# Nanobody mutations at a dehydratase interface

The target is 3-hydroxyacyl-[acyl-carrier-protein] dehydratase from Actinomycetes.

Target sequence: MSAVPAAIRAEVSVRPDDPVFAGHYPGFPILPGLFLLEYVHTTTGIEALPTAVDRVKFVRPVYPGDQVVLDIGFSRDGDEVRCDATASVDADVVAEFRLRYPEGAK

Starting nanobody, numbered sequentially along the chain: QVQLVESGGGLVQAGGSLRLSCAASGSISSLNVMGWYRQAPGKQRELVAAIGILGLAIYADSVKGRFTISRDNAKNTVYLQMNSLKPGDTAVYYCNLITYLDGWFLDYWGQGTQVTVSS

Backbone model:
Amino acid sequence: MSAVPAAIRAEVSVRPDDPVFAGHYPGFPILPGLFLLEYVHTTTGIEALPTAVDRVKFVRPVYPGDQVVLDIGFSRDGDEVRCDATASVDADVVAEFRLRYPEGAK
Amino acid sequence: QVQLVESGGGLVQAGGSLRLSCAASGSISSLNVMGWYRQAPGKQRELVAAIGILGLAIYADSVKGRFTISRDNAKNTVYLQMNSLKPGDTAVYYCNLITYLDGWFLDYWGQGTQVTVSS
């Protein structure tokens, strides 16, 4: 019955010299979309795993050198806490996520 | 240091199935994505499927509906169930683990396992 967590704005740097590029590329730059989803959960600070991930939209790839801004908002949805996250680069949306957490989740 | 050990490759007739496994051992960060890539002779390595700790999976269009990736987080093991195999699926399949630590992406690769699909 408690208040939802405060909204979070976080940044993730994708360094141009990151070792992952030497090991994964040349023709398929990255999987940061799926990794961004995992990073959103970590950024919430909620220890419980989500009960659902019911929206995942990858709009475009994230490239070496990008600065990703994560905007994470929370709302109550019945007895669950709903987390809506948007990832953007230079104000262009690159991914959208929705996670649900059990009530009382810290 | 992380080590990845693949198993389950081999020779199979078109239309058949194989299940690949990859166990990760060593110092593994809880924030990671595991997956499978493949490389046929003369071609670039390509993503087949990937899955995160939260259980969300993504697939290359060429395998969607035929391949299923899953993972056991407690064992740090990823699986690839490959059904309705086609000669075009012939490749060396590599297990991959990507993590993010202290501002860096770190990636680890297995040695690869050969999958050969005969017509």

All structures and binding effects described here are predicted by computation, not measured.

## Across the CDR loops

Q: Say we engineer G103→D into the binder. Is the prediction a gain, a loss, or no real change in binding?

A: A large loss. In CDR3, the G103 backbone hydrogen-bonds to target R15. Aspartate looks like a natural partner for that arginine, but the mutant cannot be placed reliably on the target, so no contacts explain the loss.

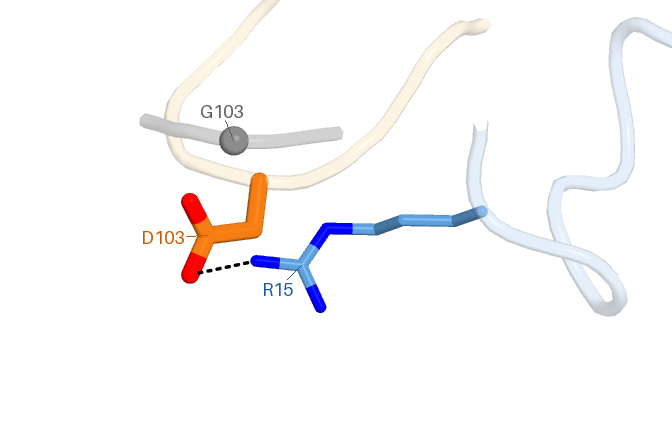
G103→D beside target R15, with the old side chain in gray, the new one in orange and the target in blue. Only one of the repeated predictions is pictured each time, with dashes for its possible hydrogen bonds; the discussion ignores those that don't recur across predictions.

Q: What happens to binding if we go with G52→D/Y100→Q/G103→R?

A: Predicted binding gets much weaker. In the parent sequence, G52 of CDR2 grazes target L34 and E38, Y100 of CDR3 rests on target F35, and G103 bonds to target R15. No dependable complex emerges. Placing like charges near target E38 and R15 may contribute, but the mutations cannot be judged separately.

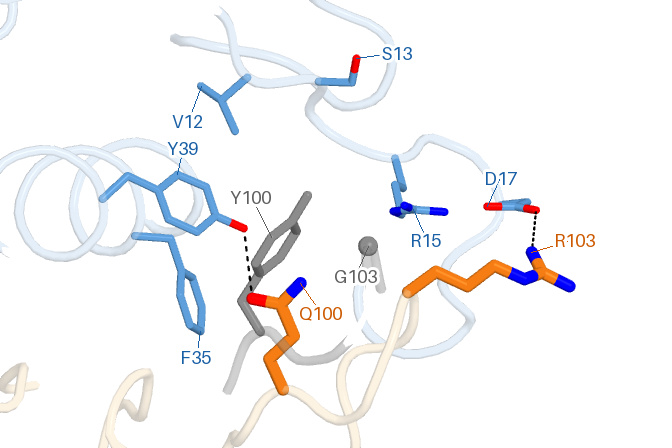
G103→R and Y100→Q with target V12, S13, R15, D17, F35 and Y39.

Q: Does L31→F/G52→R make this nanobody a weaker binder?

A: Yes, far weaker in the prediction. Binder L31, in CDR1, nestles against target F35, E38 and Y39, and G52 also lies near target E38. Both mutations add bulk, so crowding is plausible, though the mutant's position is too uncertain to tell.

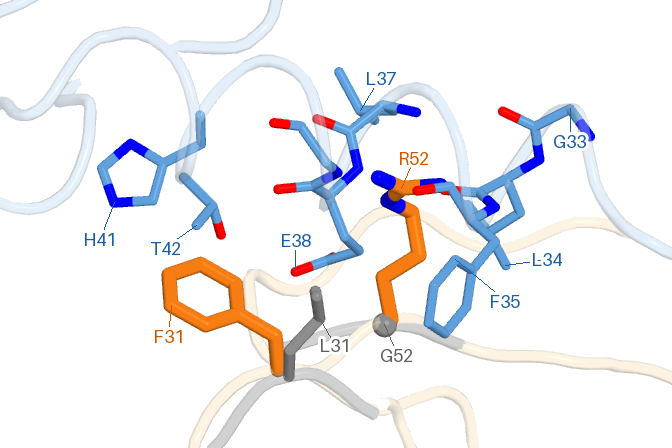
Binder L31→F/G52→R laid onto the earlier design's pose, near target L34, F35, E38 and Y39.

Q: Claim: the A50→R mutant binds better than the parent sequence. Agree or disagree?

A: Disagree; it is predicted to bind worse. A50 in CDR2 only brushes target L34, and the mutant has no convincing docked arrangement. A long, charged side chain probably fits poorly beside that leucine.

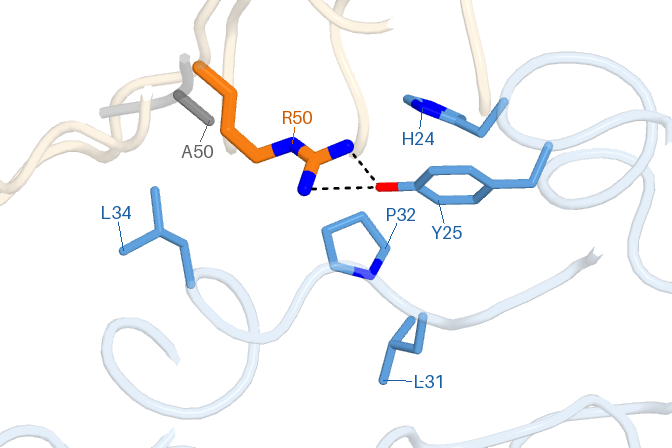
A50→R with target H24, Y25, L31, P32 and L34.

Q: Would you expect W104→R to help this binder engage the target?

A: Yes, it is predicted to help. W104 in CDR3 lies against target R15, D17, D18 and P19. Arginine forms salt bridges with both aspartates, although it also sits against the like-charged R15. This polar loop may suit a charged residue better than a large aromatic ring. R104 joins the parent sequence.

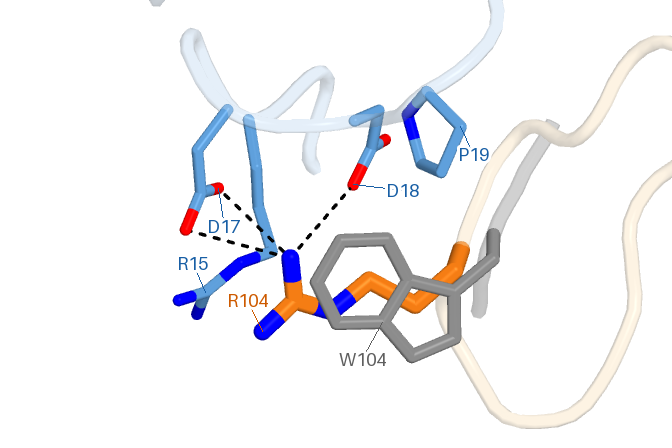
W104→R with target R15, D17, D18 and P19.

## Around the target helix at L34 to H41

Q: If V33→I were made, would binding to the target suffer?

A: Yes, predicted binding suffers badly. V33 in CDR1 sits on target L34 and F35, whereas isoleucine meets F35 and E38 as the whole binder shifts. Some new contacts form, but binder Y37 stops packing against target H24, and binder L56 leaves target L37 and V56. In this sequence, one extra carbon seems enough to unsettle the fit.

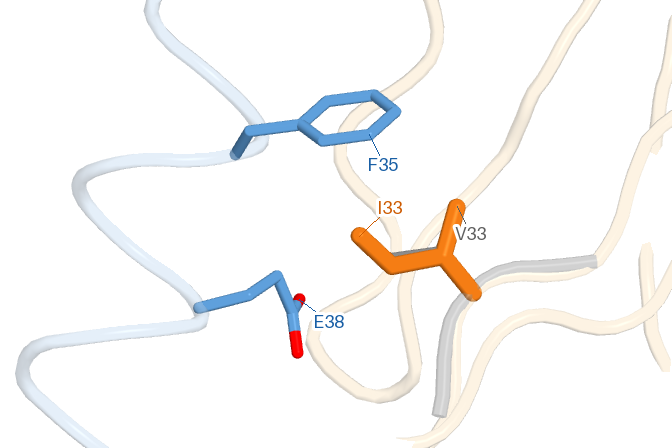
V33→I near target F35 and E38, with the old binder laid onto the new pose.

Q: Say we introduce L54→Y/I98→L. Gain, loss, or no real change?

A: A large predicted loss. L54 in CDR2 tucks among target L37, E38, H41 and P50, with a backbone hydrogen bond to E38; tyrosine retains only H41. In CDR3, position 98 keeps target F35 but loses V20 and H24. The tyrosine ring may be too large for its site, although this pair does not isolate it.

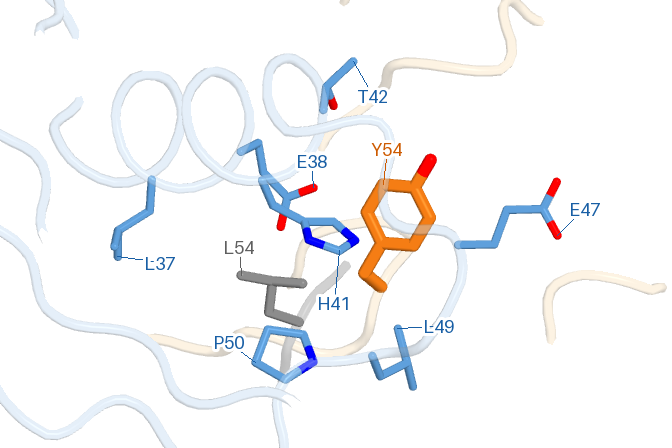
L54→Y with target residues including L37, E38, H41 and P50.

Q: What happens to binding with L54→G?

A: It is predicted to weaken sharply, and no reliable binding mode remains. Glycine removes the side chain that touches target L37, E38, H41 and P50 and may also loosen CDR2. A backbone able to hydrogen-bond is apparently not enough here.

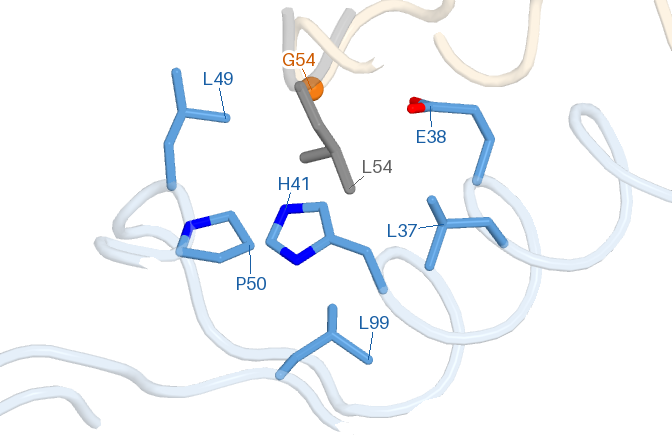
L54→G with target L37, E38, H41, L49, P50 and L99.

Q: Does V33→H/Y100→V/R104→E make a weaker binder?

A: Yes, a much weaker one as modelled. In the parent sequence, V33 contacts target L34 and F35, Y100 covers target V12, F35 and Y39, and R104 pairs with target D17 and D18. The mutant's placement is unresolved. Polar histidine may suit the hydrophobic helix face poorly, but any of the mutations could contribute.

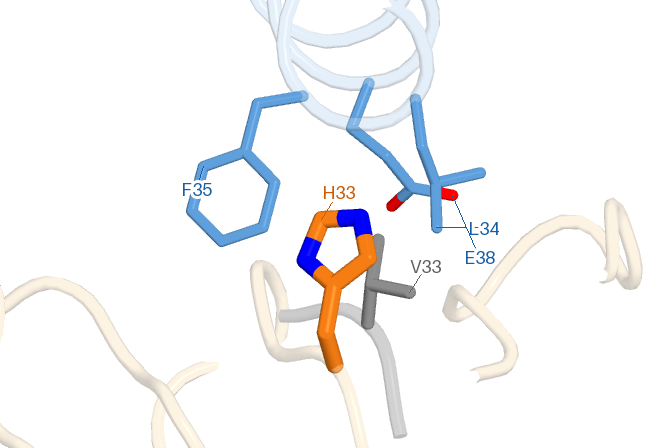
V33→H with target L34, F35 and E38.

Q: Claim: V33→I/G103→D binds better than the parent sequence. Agree or disagree?

A: Agree, its predicted binding is better. I33 keeps valine's contacts with target L34 and F35, while D103, like the glycine before it, only skims target R15 and D18. Binder N96 loses a hydrogen bond to target H24, so the contacts do not explain the gain. Both mutations are carried forward. Each fares badly alone, V33→I in this same background and G103→D alongside W104, so their effects depend on context.

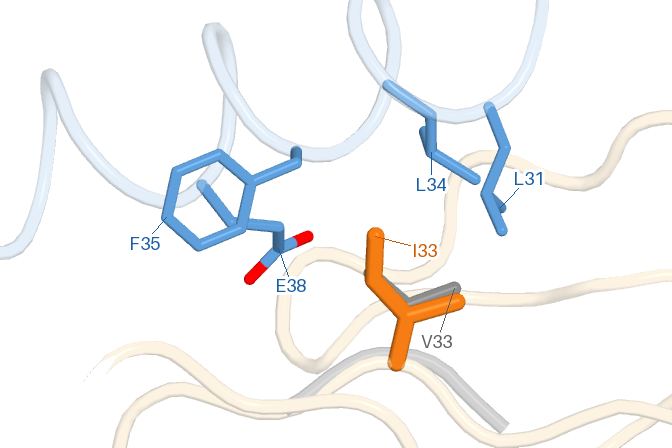
V33→I with target L31, L34, F35 and E38.

Q: If L54→F/Y100→F were made, would binding suffer?

A: Yes, severely, according to the prediction, and the mutant has no trustworthy orientation. Y100, against target V12, F35 and Y39, loses only its hydroxyl. L54, among target L37, E38, H41 and P50, trades a branched chain for a ring. Poor aromatic fit at 54 is again a plausible but unisolated cause.

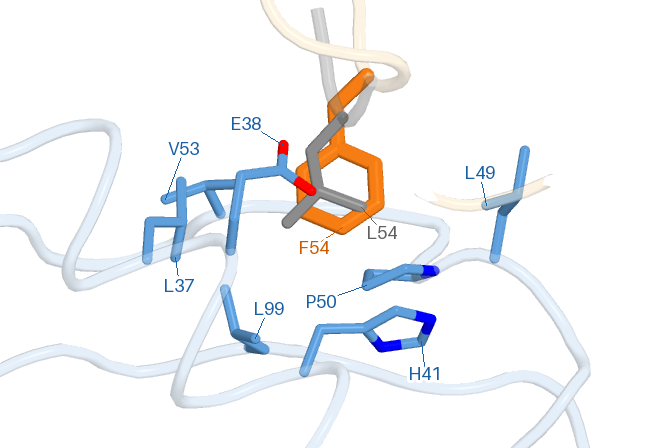
L54→F with target residues including L37, E38, H41, P50 and V53.

## The hydrophobic center and its neighbors

Q: Would you expect I98→L alone to help the binder engage the target?

A: Yes, computed binding improves. In the current parent sequence, I98 touches target L31; leucine instead reaches target H24 and P32. The two side chains are the same size, so the branching probably matters. The gain comes even though R104 loses its salt bridges to target D17 and D18. L98 is kept.

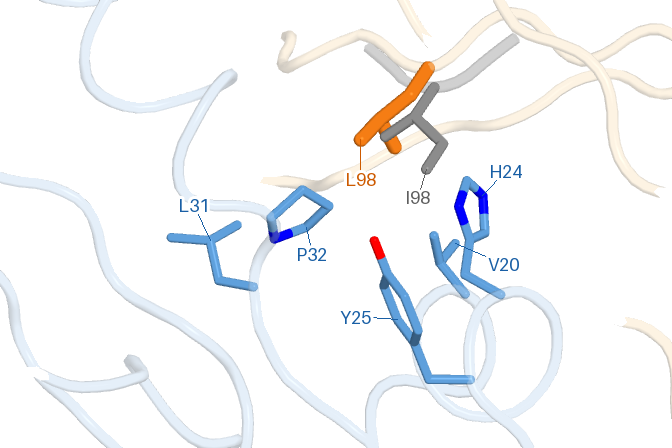
I98→L with target V20, H24, Y25, L31 and P32.

Q: Say we build in N32→H/L56→V/Y100→R. Gain, loss, or no real change?

A: A predicted gain. Position 32 in CDR1 stays at the fringe of target E38. In CDR2, binder V56 keeps target L34, L37 and V56 and adds V53, which binder L54 now also reaches. R100 gives up target V12 and Y39, retains F35 and hydrogen-bonds to the S13 backbone. Closer hydrophobic packing may be the reason, though no single mutation can claim the credit. All three enter the parent sequence.

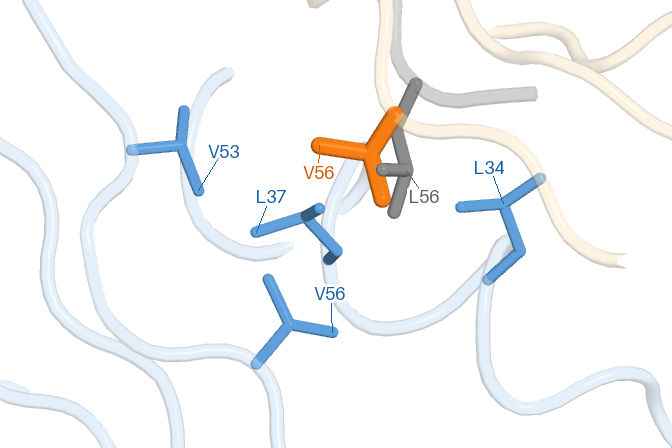
Binder L56→V with target L34, L37, V53 and V56.

Q: What happens to binding if we choose I33→L/L54→E/R100→K?

A: Modelled binding gets far weaker. The binder shifts, with L33 still on target L34 and F35. E54 keeps its backbone bond to target E38 but leaves L37, H41, P50 and V53, and K100 loses target S13 and F35. The hydrogen bond from binder Y37 to target H24 also breaks. One likely contributor is the negative charge at 54, in a largely hydrophobic site beside acidic target E38.

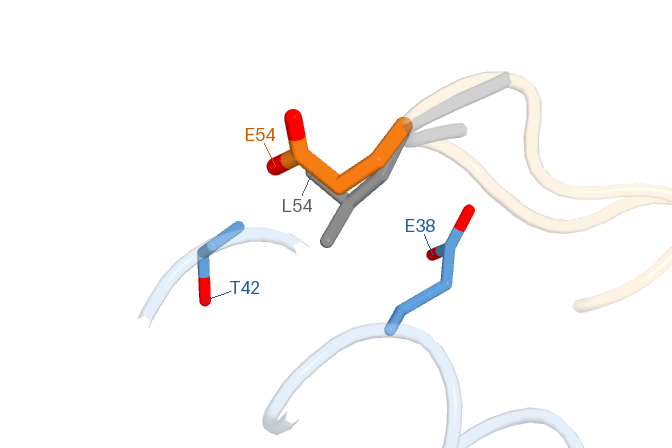
L54→E near target E38 and T42, with the old binder laid onto the new pose.

Q: Does L98→F/R100→V weaken the binder?

A: No, predicted binding is essentially unchanged. F98 keeps target P32 and F35 while exchanging F21 and H24 for V20 and L31. V100 loses the bond to target S13 but still touches F35. Preserved packing around F35 may be sufficient. The parent sequence stays as it is.

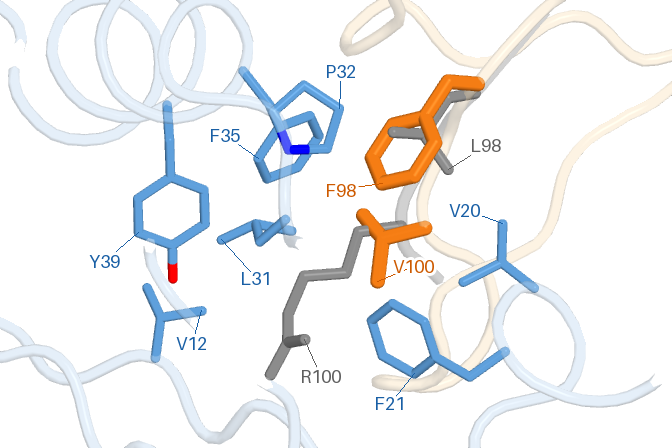
L98→F/R100→V with target V12, V20, F21, L31, P32, F35 and Y39.

Q: Claim: R100→Y gives a better binder than the parent sequence. Agree or disagree?

A: Disagree; the two are predicted to be about equal. Tyrosine trades the hydrogen bond to target S13 for contact with Y39, and both residues lie on target F35. This reversal suggests that the earlier triple mutant owes its gain more to N32→H, L56→V or both. R100 remains.

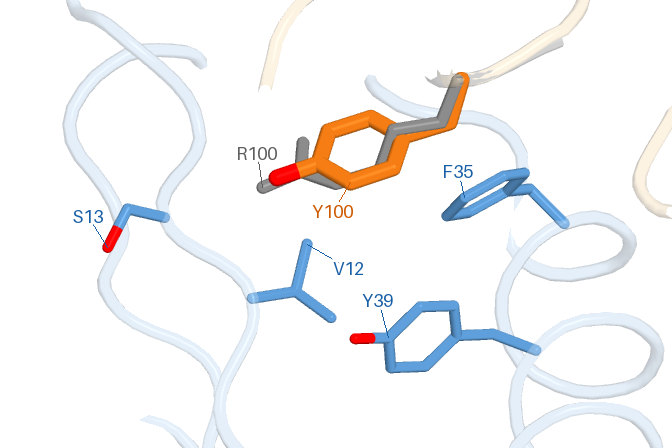
R100→Y with target V12, S13, F35 and Y39.

## CDR2 and the CDR3 edge

Q: Would you expect G52→H to help engagement?

A: No, it is expected to hinder it greatly. G52 makes only glancing contact with target L34 and E38. Histidine presses against target L37 and hydrogen-bonds to E38, but binder L31 loses target F35 and Y39, and I33 loses target P32. Every mutant with a side chain at 52 fares poorly, suggesting that glycine leaves room for the loops to seat together.

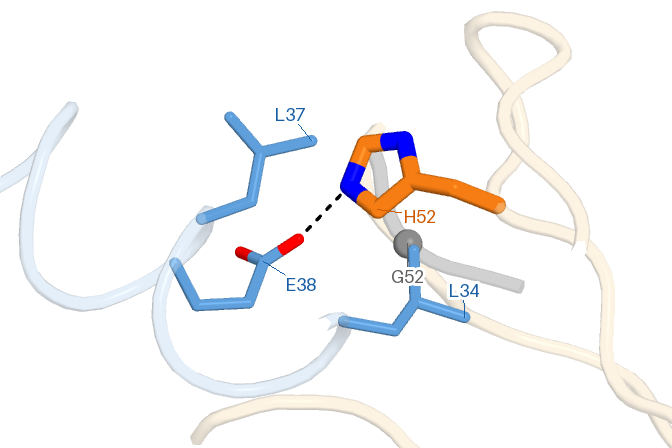
G52→H with target L34, L37 and E38.

Q: If V56→T/T99→E/D107→E were made in the binder, would binding suffer?

A: Yes, predicted binding suffers. T56 holds target L34 and L37 but loses target V53 and V56. In CDR3, E99 gives up a faint contact with target F35, while E107 keeps target V20, gains Y25 and loses the hydrogen bond to H24. Framework W109 also leaves target H24. Added polarity at 56 and the looser hold on H24 are both plausible causes.

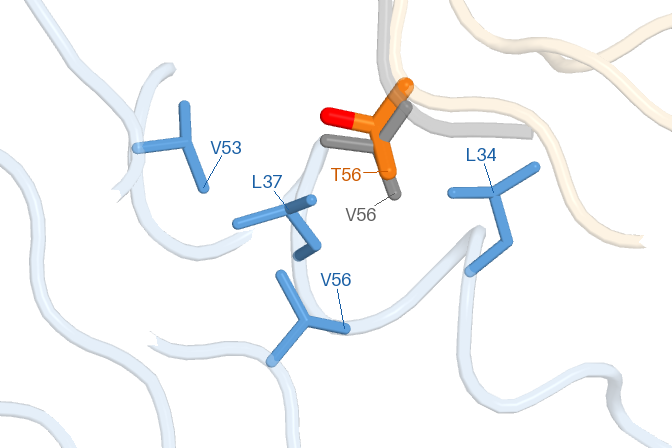
Binder V56→T with target L34, L37, V53 and V56.

Q: Say we engineer R104→D into the binder. Gain, loss, or no real change?

A: No real change is predicted. Aspartate replaces a like-charge encounter with target R15 by a salt bridge, yet that brings no clear benefit, and R104 stays. Since either charge serves, the earlier gain here may come more from removing tryptophan than from any particular ion pair.

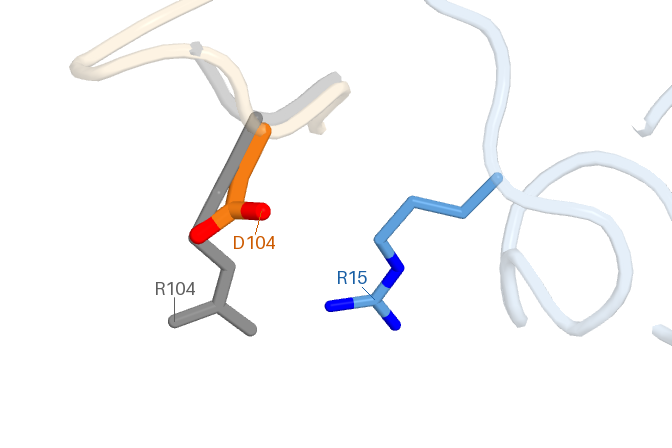
R104→D beside target R15.

## The whole interface

The best design carries N32→H/V33→I/L56→V/I98→L/Y100→R/G103→D/W104→R. It is predicted to bind far better than the starting nanobody, and its interface is modelled with confidence.

Final sequence: QVQLVESGGGLVQAGGSLRLSCAASGSISSLHIMGWYRQAPGKQRELVAAIGILGVAIYADSVKGRFTISRDNAKNTVYLQMNSLKPGDTAVYYCNLLTRLDDRFLDYWGQGTQVTVSS

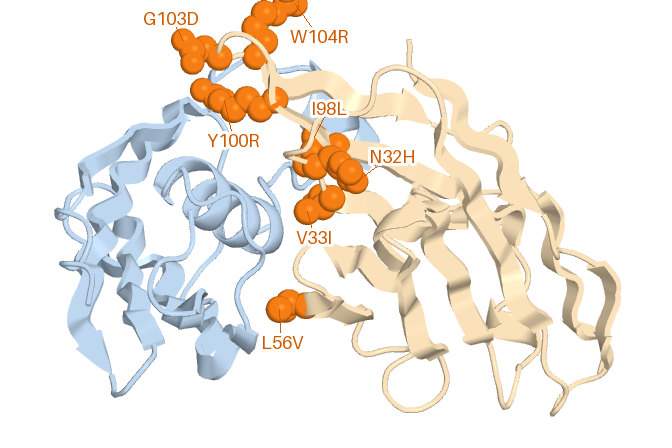
The whole final complex, with the target in pale blue, the binder in pale orange and the side chains that differ from the start as orange spheres.

The predictions favor medium-sized aliphatic side chains along the target helix bearing L34, F35, L37 and E38. Binder L31, I33, L54, V56 and I58 supply that surface, and the backbones of I53 and L54 hydrogen-bond to target E38. Hydrophobic L98 and F105 in CDR3 cover target F21 and F35, while binder Y37, D107 and W109 surround target H24, the first two with hydrogen bonds.

Other binder positions appear more forgiving. Position 100 accepts arginine or tyrosine, or valine together with F98, all of which keep contact with target F35. Position 104 accepts either charge.

The predictions argue against replacing binder G52, putting arginine at 50 or stripping the side chain from L54. Aromatic or acidic residues at 54 and threonine at 56 also look unfavorable, though they appear only alongside other mutations. Changes at 33, 98 and 103 are best judged in context, because the same mutation can belong to a weaker or a stronger predicted binder depending on the rest of the sequence.